Side-chain edits to a nanobody against a YbjN domain-containing protein

An asparagine on a loop between strands marks the binding site on this YbjN domain-containing protein from Oscillatoriophycideae. All structures and binding outcomes described here are computed predictions, not measurements.

Target: MAEAFDRLTIGMTEKILGYVSSSYKEIGNRTYVFVIDDVKVLLVNNGSSLQFRANFNGDHSLSKANEWNETKRFTRCYVESDGSIVLEADYSFDGGFTIENLVNFLEIFKVSLQTFCSEVL

Starting nanobody: QVQLQESGGGLVQAGGSLRLSCAASGSTEGIIITDWDRQAPGKQRELVATILHNGITRYADSVKGRFTISRDNAKNTVYLQMNSLKPEDTAVYYCNALRARGVDDFKRYWGQGTQVTVSS

Predicted complex (target, then binder):
């Protein structure tokens, strides 16, 4: 019998965040703000998936965003109508997950975010 | 500085319908999630329905098939259509929205609530 969770509880979420951030805050309805290298990141649990999202102000390049999406795996980015740019990643709970799977997902996002800050921003 | 105003609550008999509205004003650009929650007397607040900025919706199991969340972007208004109402749907219904804009503006805003009472 494979041990798999198909729901992400508040306790699991805070355990996962504790591995990578010294600072996080629940802001209602299974949503958290946490910090990676002084960047605030949104965690959204919609019940069937987990999303990480980072936003950045400015007037960002559509061509750099497209190049990121062409050349990088695991994340996507897009420029919003006001010129700001978003980096996102999603993990589906379908098929189950382990805590280690979600910690690894977060670590991949962290590395992607660091690269994003140096190459796109 | 988002303000949310709920309306459309009231008294209705079991089996009836109501449509709640959540009108958003202020700095509404950047709202990425709008939720309806409810709280019955003596119970904890529970999430009822969610609509994301890309149109994806989700519902609590207790309301699936009876409630529909929708959005009118031109009016900055989110609706909750409640059909086949049951006495256990009696609660104060709260609209709330998550705004995510810029590196430091991840905030959730709440309305004041609207009472829904379903009589048997």
């Amino acid at each position: 019998m494979a041990e798999a969770f198909d729901r992400l509880t508040i306790g699991m979420t805070e355990k996962i965040l504790g591995y990578v951030s010294s600072s996080y805050k629940e802001i209602g309805n299974r949503t958290y703000v946490f910090v990676i290298d002084d960047v605030k990141v949104l965690l959204v649990n919609n019940g069937s998936s987990l999303q990480f999202r980072a936003n950045f102000n400015g007037d960002h390049s559509l061509s750099k965003a497209n190049e990121w999406n062409e050349t990088k795996r695991f994340t996507r980015c897009y420029v919003e109508s006001d010129g700001s740019i978003v980096l996102e990643a999603d993990y589906s709970f379908d098929g189950g997950f382990t805590i280690e799977n979600l910690v690894n997902f977060l670590e991949i996002f962290k590395v992607s975010l660091q690269t994003f800050c140096s190459e796109v921003l | 500085q988002v303000q949310l105003q709920e309306s459309g609550g009231g008294l209705v008999q079991a089996g009836g319908s109501l449509r709640l509205s959540c009108a958003a004003s202020g700095s509404t650009e950047g709202i990425i999630i709008t939720d309806w929650d409810r709280q019955a007397p003596g119970k904890q607040r529970e999430l009822v329905a969610t609509i994301l900025h890309n149109g994806i919706t989700r519902y609590a199991d207790s309301v699936k098939g009876r409630f529909t969340i929708s959005r009118d972007n031109a009016k900055n208004t989110v609706y909750l259509q409640m059909n086949s109402l049951k006495p256990e749907d009696t609660a104060v219904y709260y609209c709330n929205a998550l705004r995510a804009r810029g590196v430091d503006d991840f905030k959730r805003y709440w309305g004041q609530g609207t009472q829904v009472t379903v009589s048997s």

Numbering is sequential along each chain, without an antibody scheme. The asparagine, target N29, initially hydrogen-bonds to binder D35, D37 and N96, while the binder's CDR3 lies across nearby strands. Every edit is to the binder, and the starting design is the first running best.

1. R58K/R108Y is predicted to be very harmful to binding. The variant has no reliable pose. In the running best, CDR2 R58 contacts target N46 and S48, and CDR3 R108 hydrogen-bonds to target T31 and the backbone of I27 and G28. Tyrosine probably cannot replace that array of donors, but either edit could be responsible.

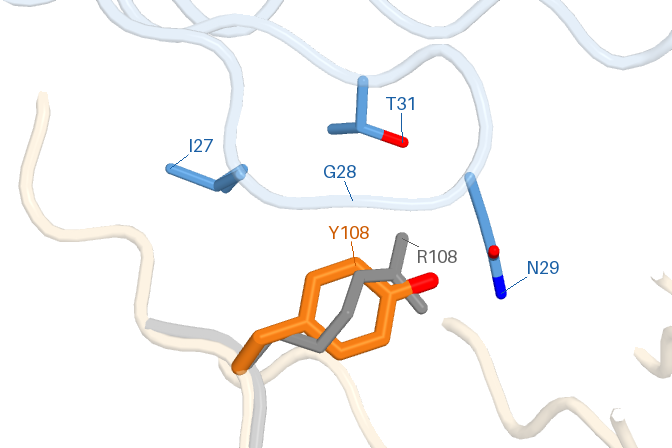
R108Y overlaid on the earlier pose near target I27, G28, N29 and T31, with the old side chain gray, the new one orange and target residues blue. These views use one predicted model apiece and draw its polar contacts as dashes; only those that persist from model to model count as bonds in the text.

2. The bottom line on L98V/R101L is poorer predicted binding. In CDR3, the shorter V98 exchanges target L42 for I27. L101 only grazes target D82, with which arginine formed a salt bridge, so lost charge pairing is a plausible cost.

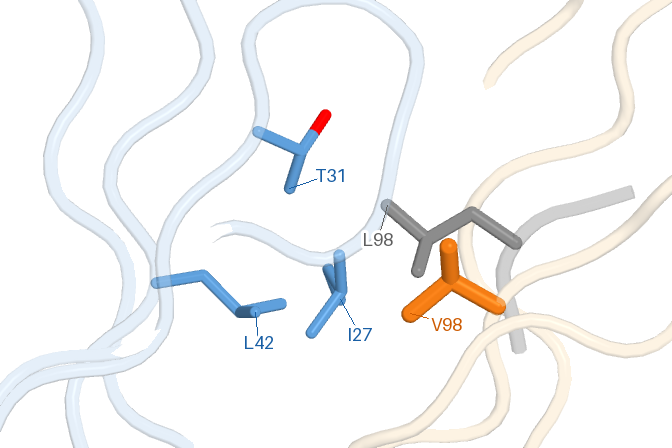
L98V beside target I27, T31 and L42.

3. The model output for L98F/V103I is severely impaired binding. No dependable pose emerges. Binder L98 had rested against target L42, while V103, also in CDR3, only brushed K40 and N55 through N57. Both edits add nonpolar bulk, but the contacts do not establish the cause.

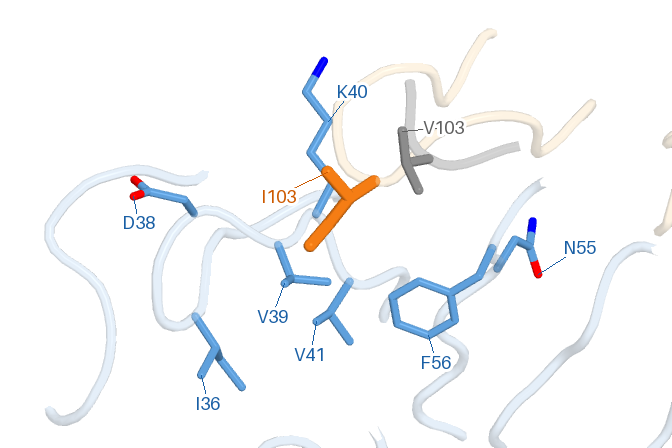
V103I overlaid on the earlier pose near target K40, N55 and F56.

4. As a result of D104G/R108I, predicted affinity falls sharply. The binder cannot be placed with confidence. CDR3 D104 had little contact with target K40, whereas isoleucine removes the side-chain hydrogen bonding of R108. That loss is the likelier cause, though glycine may also loosen the loop.

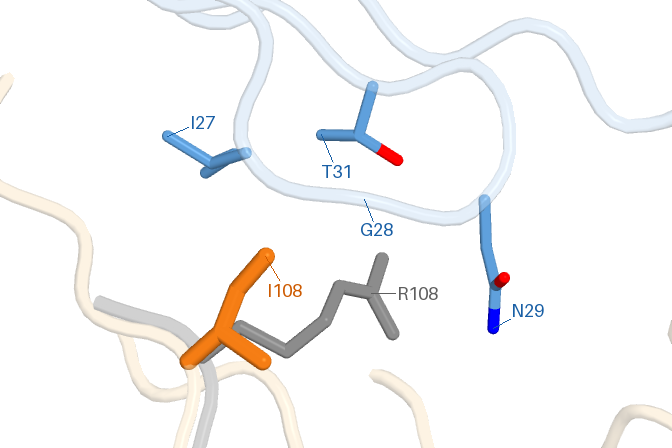
R108I overlaid on the earlier pose near target I27, G28, N29 and T31.

5. Bearing V103Q/F106Y, the binder is expected to bind much more strongly. Q103 lies against target V39, K40 and F56 and hydrogen-bonds to the backbone of K40 and N55. In CDR3, Y106 keeps most of the phenylalanine's packing, including target V33 and L42, and bonds to the same backbone positions. Satisfying these exposed polar groups may outweigh binder L98 leaving target L42. This variant becomes the running best.

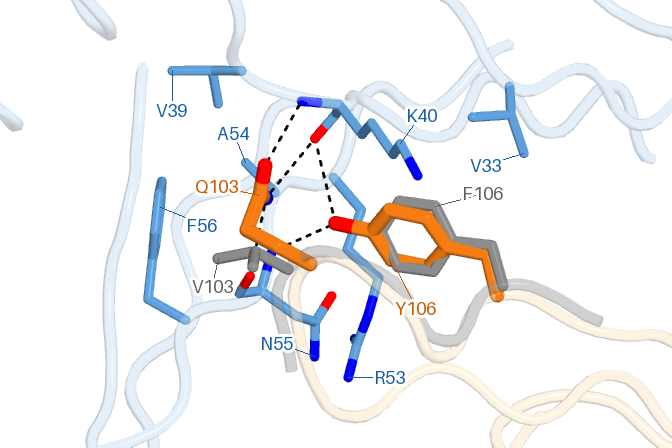
F106Y and V103Q beside target V33, V39, K40, N55 and F56.

6. A100L/Y106D is predicted to be strongly detrimental. In CDR3, L100 meets target L42 but loses alanine's backbone bond to N55. D106 forms a salt bridge with target K40, while binder D104 loses its own. The tyrosine's contacts with target L42 and N55 disappear, suggesting that a small charged group covers this partly nonpolar patch poorly.

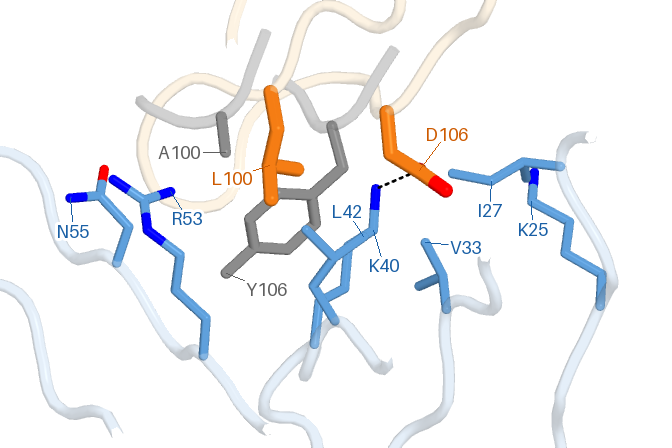
Y106D and A100L beside target V33, K40, L42 and N55.

7. For L98F/Y106T, the prediction is much poorer binding. F98 adds target I27 and L42 to the leucine's contact with T31, but T106 scarcely reaches V33 and K40. Binder A100 and D104 also lose their links to target N55 and K40. Extra packing at 98 apparently cannot offset these losses.

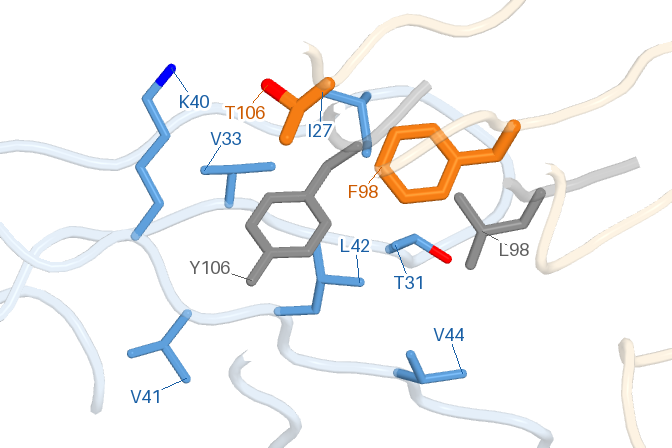
Y106T and L98F beside target I27, T31, V33, K40 and L42.

8. The model output for D35M/R58L is essentially unaltered binding. CDR1 M35 packs against target N29 instead of hydrogen-bonding to it, and binder W110 joins it. L58 keeps target N46 but loses the bond to S48, and binder R108 releases the target I27 backbone. These bonds appear replaceable. The running best is unchanged.

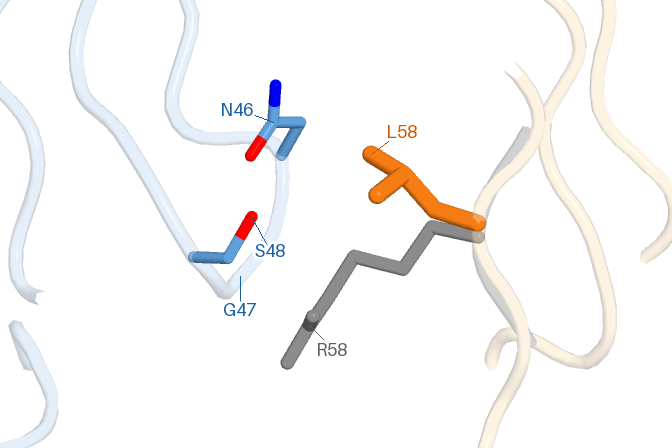
R58L beside target N46, G47 and S48.

9. With R58N/A100I, predicted affinity decreases. N58 preserves the contacts with target N46 and S48. I100 packs against target L42 and N55, but the backbone bond from 100 to N55 is lost, as are the links from binder Y106 to N55 and D104 to K40. The branched side chain may displace CDR3, despite new backbone bonds from binder G102 and Q103.

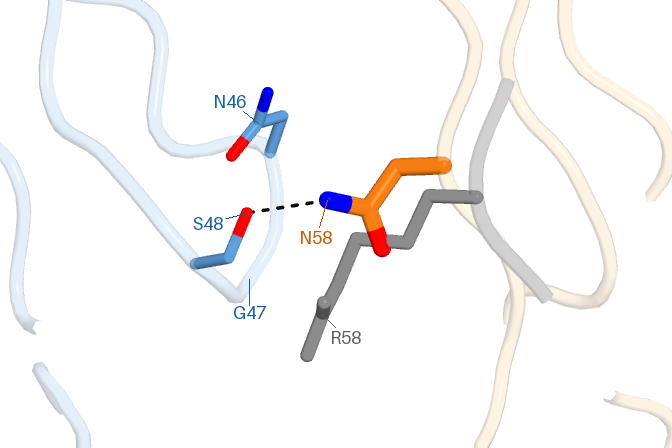
R58N beside target N46, G47 and S48.

10. Bearing I33R/A100I, the binder is expected to bind far less strongly. Its placement is uncertain. CDR1 I33 had packed against target V44, a nonpolar partner ill-suited to arginine. That mismatch may compound any cost of I100.

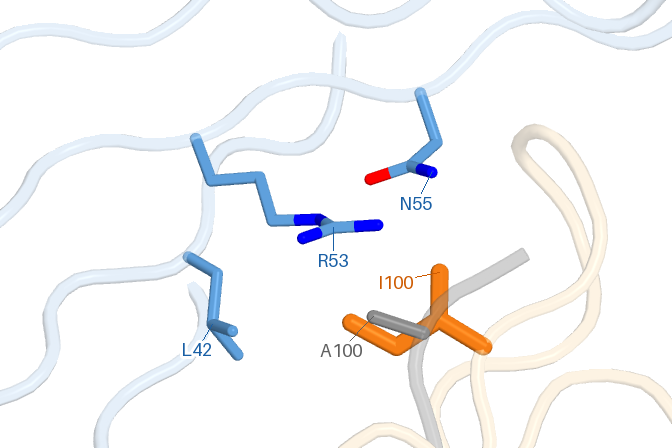
A100I beside target L42, R53 and N55.

11. Y106S/R108E is predicted to do major harm to binding. No trustworthy pose is found. Serine is probably too small to cover target V33 and L42 as tyrosine did, and glutamate cannot donate hydrogen bonds to the backbone carbonyls around target G28 as arginine can.

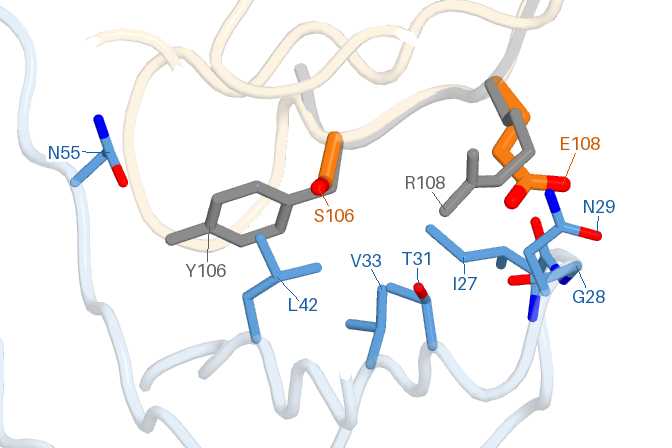
Y106S and R108E overlaid on the earlier pose near target G28, T31, V33 and L42.

12. The bottom line on D35T/G102Y/Q103I is far poorer predicted binding. The pose is unresolved. The edits shorten a partner of target N29, put a ring where CDR3 glycine skimmed N55 through N57, and remove the glutamine amide beside K40 and N55. Crowding and lost hydrogen bonds are both plausible.

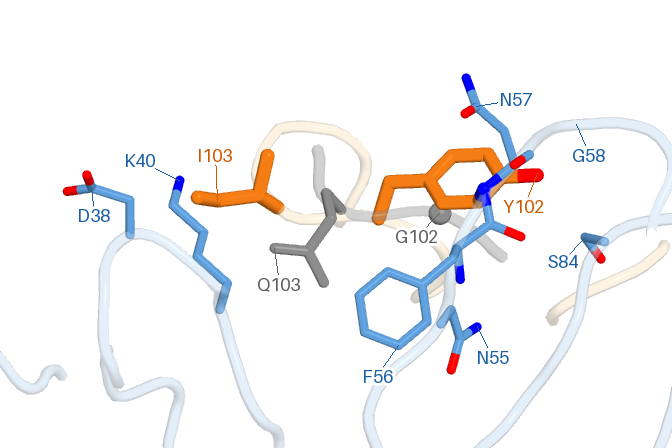
Q103I and G102Y beside target K40, N55, F56 and N57.

13. The model output for R101K/Y106L is improved binding. K101 retains the salt bridge to target D82 and adds a hydrogen bond to S84. L106 still covers target V33, K40 and L42, so an aromatic ring seems unnecessary. The gain comes despite losing the tyrosine's hydrogen bonds and the links from binder A100 to target N55 and D104 to K40. Both edits enter the running best.

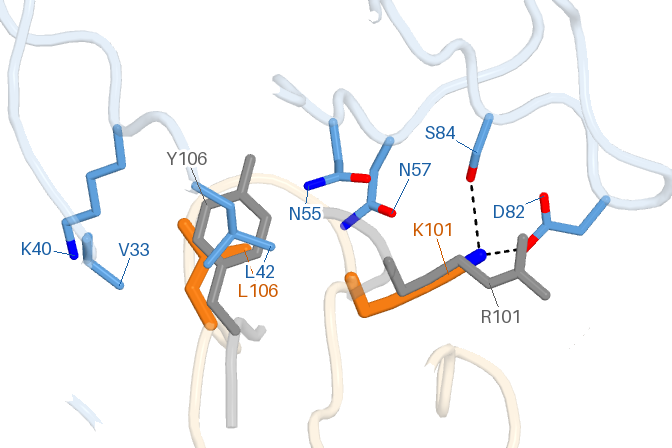
Y106L and R101K beside target V33, K40, L42, D82 and S84.

14. As a result of E29R/A100Q/Q103K, predicted affinity increases. In CDR1, binder R29 replaces a like-charge approach to target D82 with a salt bridge. Q100 packs along target R53, A54 and N55, which alanine hardly reached, and hydrogen-bonds to R53. K103 rests on target V39 and F56, pairing its backbone with those of K40 and N55. Better charge and polar matching probably contribute, though no edit is isolated. All three join the running best.

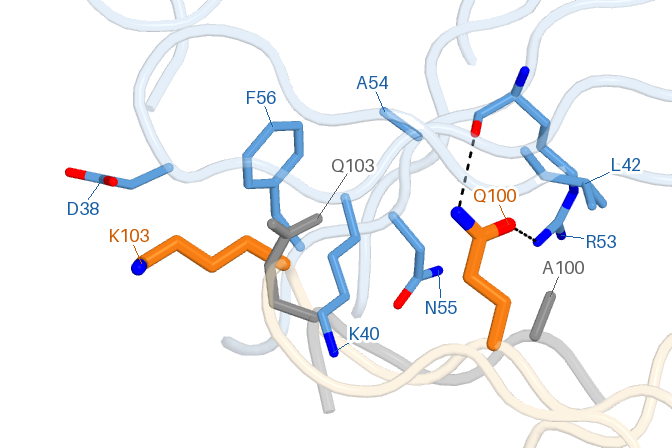
Q103K and A100Q beside target K40, R53, A54, N55 and F56.

15. Bearing R29S/Q100P/G102S, the binder is expected to bind much less strongly. No credible pose results. S29 cannot form a salt bridge with target D82, and proline lacks the amide that suited target R53. Proline and the loss of glycine may also distort CDR3 where G102 bonded to target N55.

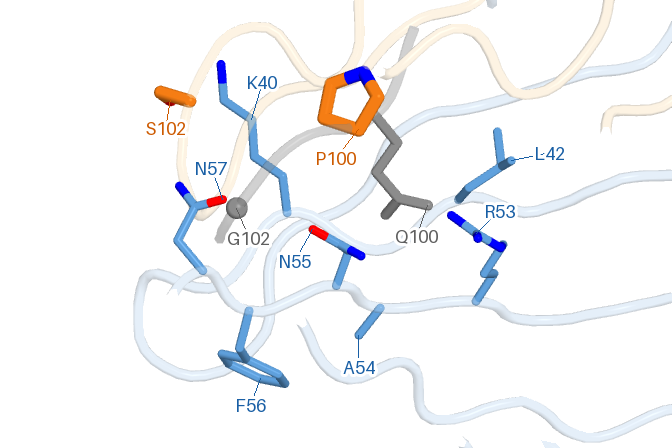
Q100P and G102S overlaid on the earlier pose near target R53, A54 and N55.

The best design overall is that of trial 14, carrying E29R/A100Q/R101K/V103K/F106L. It has a confidently modelled interface and is predicted to bind far better than the start.

Final nanobody: QVQLQESGGGLVQAGGSLRLSCAASGSTRGIIITDWDRQAPGKQRELVATILHNGITRYADSVKGRFTISRDNAKNTVYLQMNSLKPEDTAVYYCNALRQKGKDDLKRYWGQGTQVTVSS

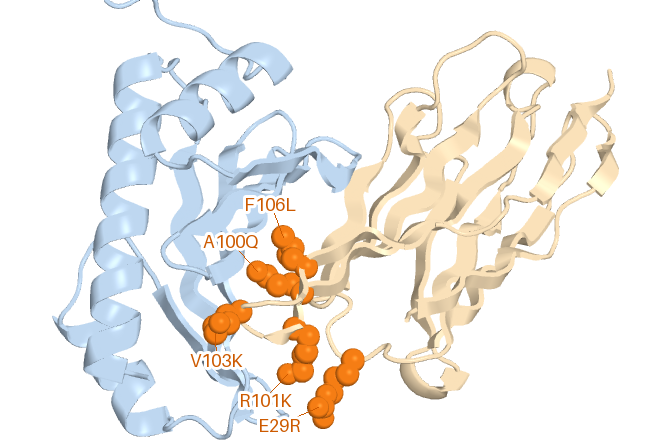
The final complex, with the target pale blue, the binder pale orange and side chains that differ from the start as orange spheres.

Although every trial combines edits, the predictions favor a consistent pattern. Target D82 suits positive charges at binder 29 and 101. The strands around target K40 and R53 through F56 suit glutamine at 100, glycine at 102 and a long polar side chain at 103. Target V33 and L42 suit leucine or an aromatic residue at 106. Binder R108 is best kept for target I27, G28 and T31, as are I33 for target V44 and L98 for the neighboring nonpolar surface. Binder 35 and 58 tolerate some change. The predictions disfavor designs that replace R108, put small polar residues at 106, or carry isoleucine at 103 or leucine, isoleucine or proline at 100.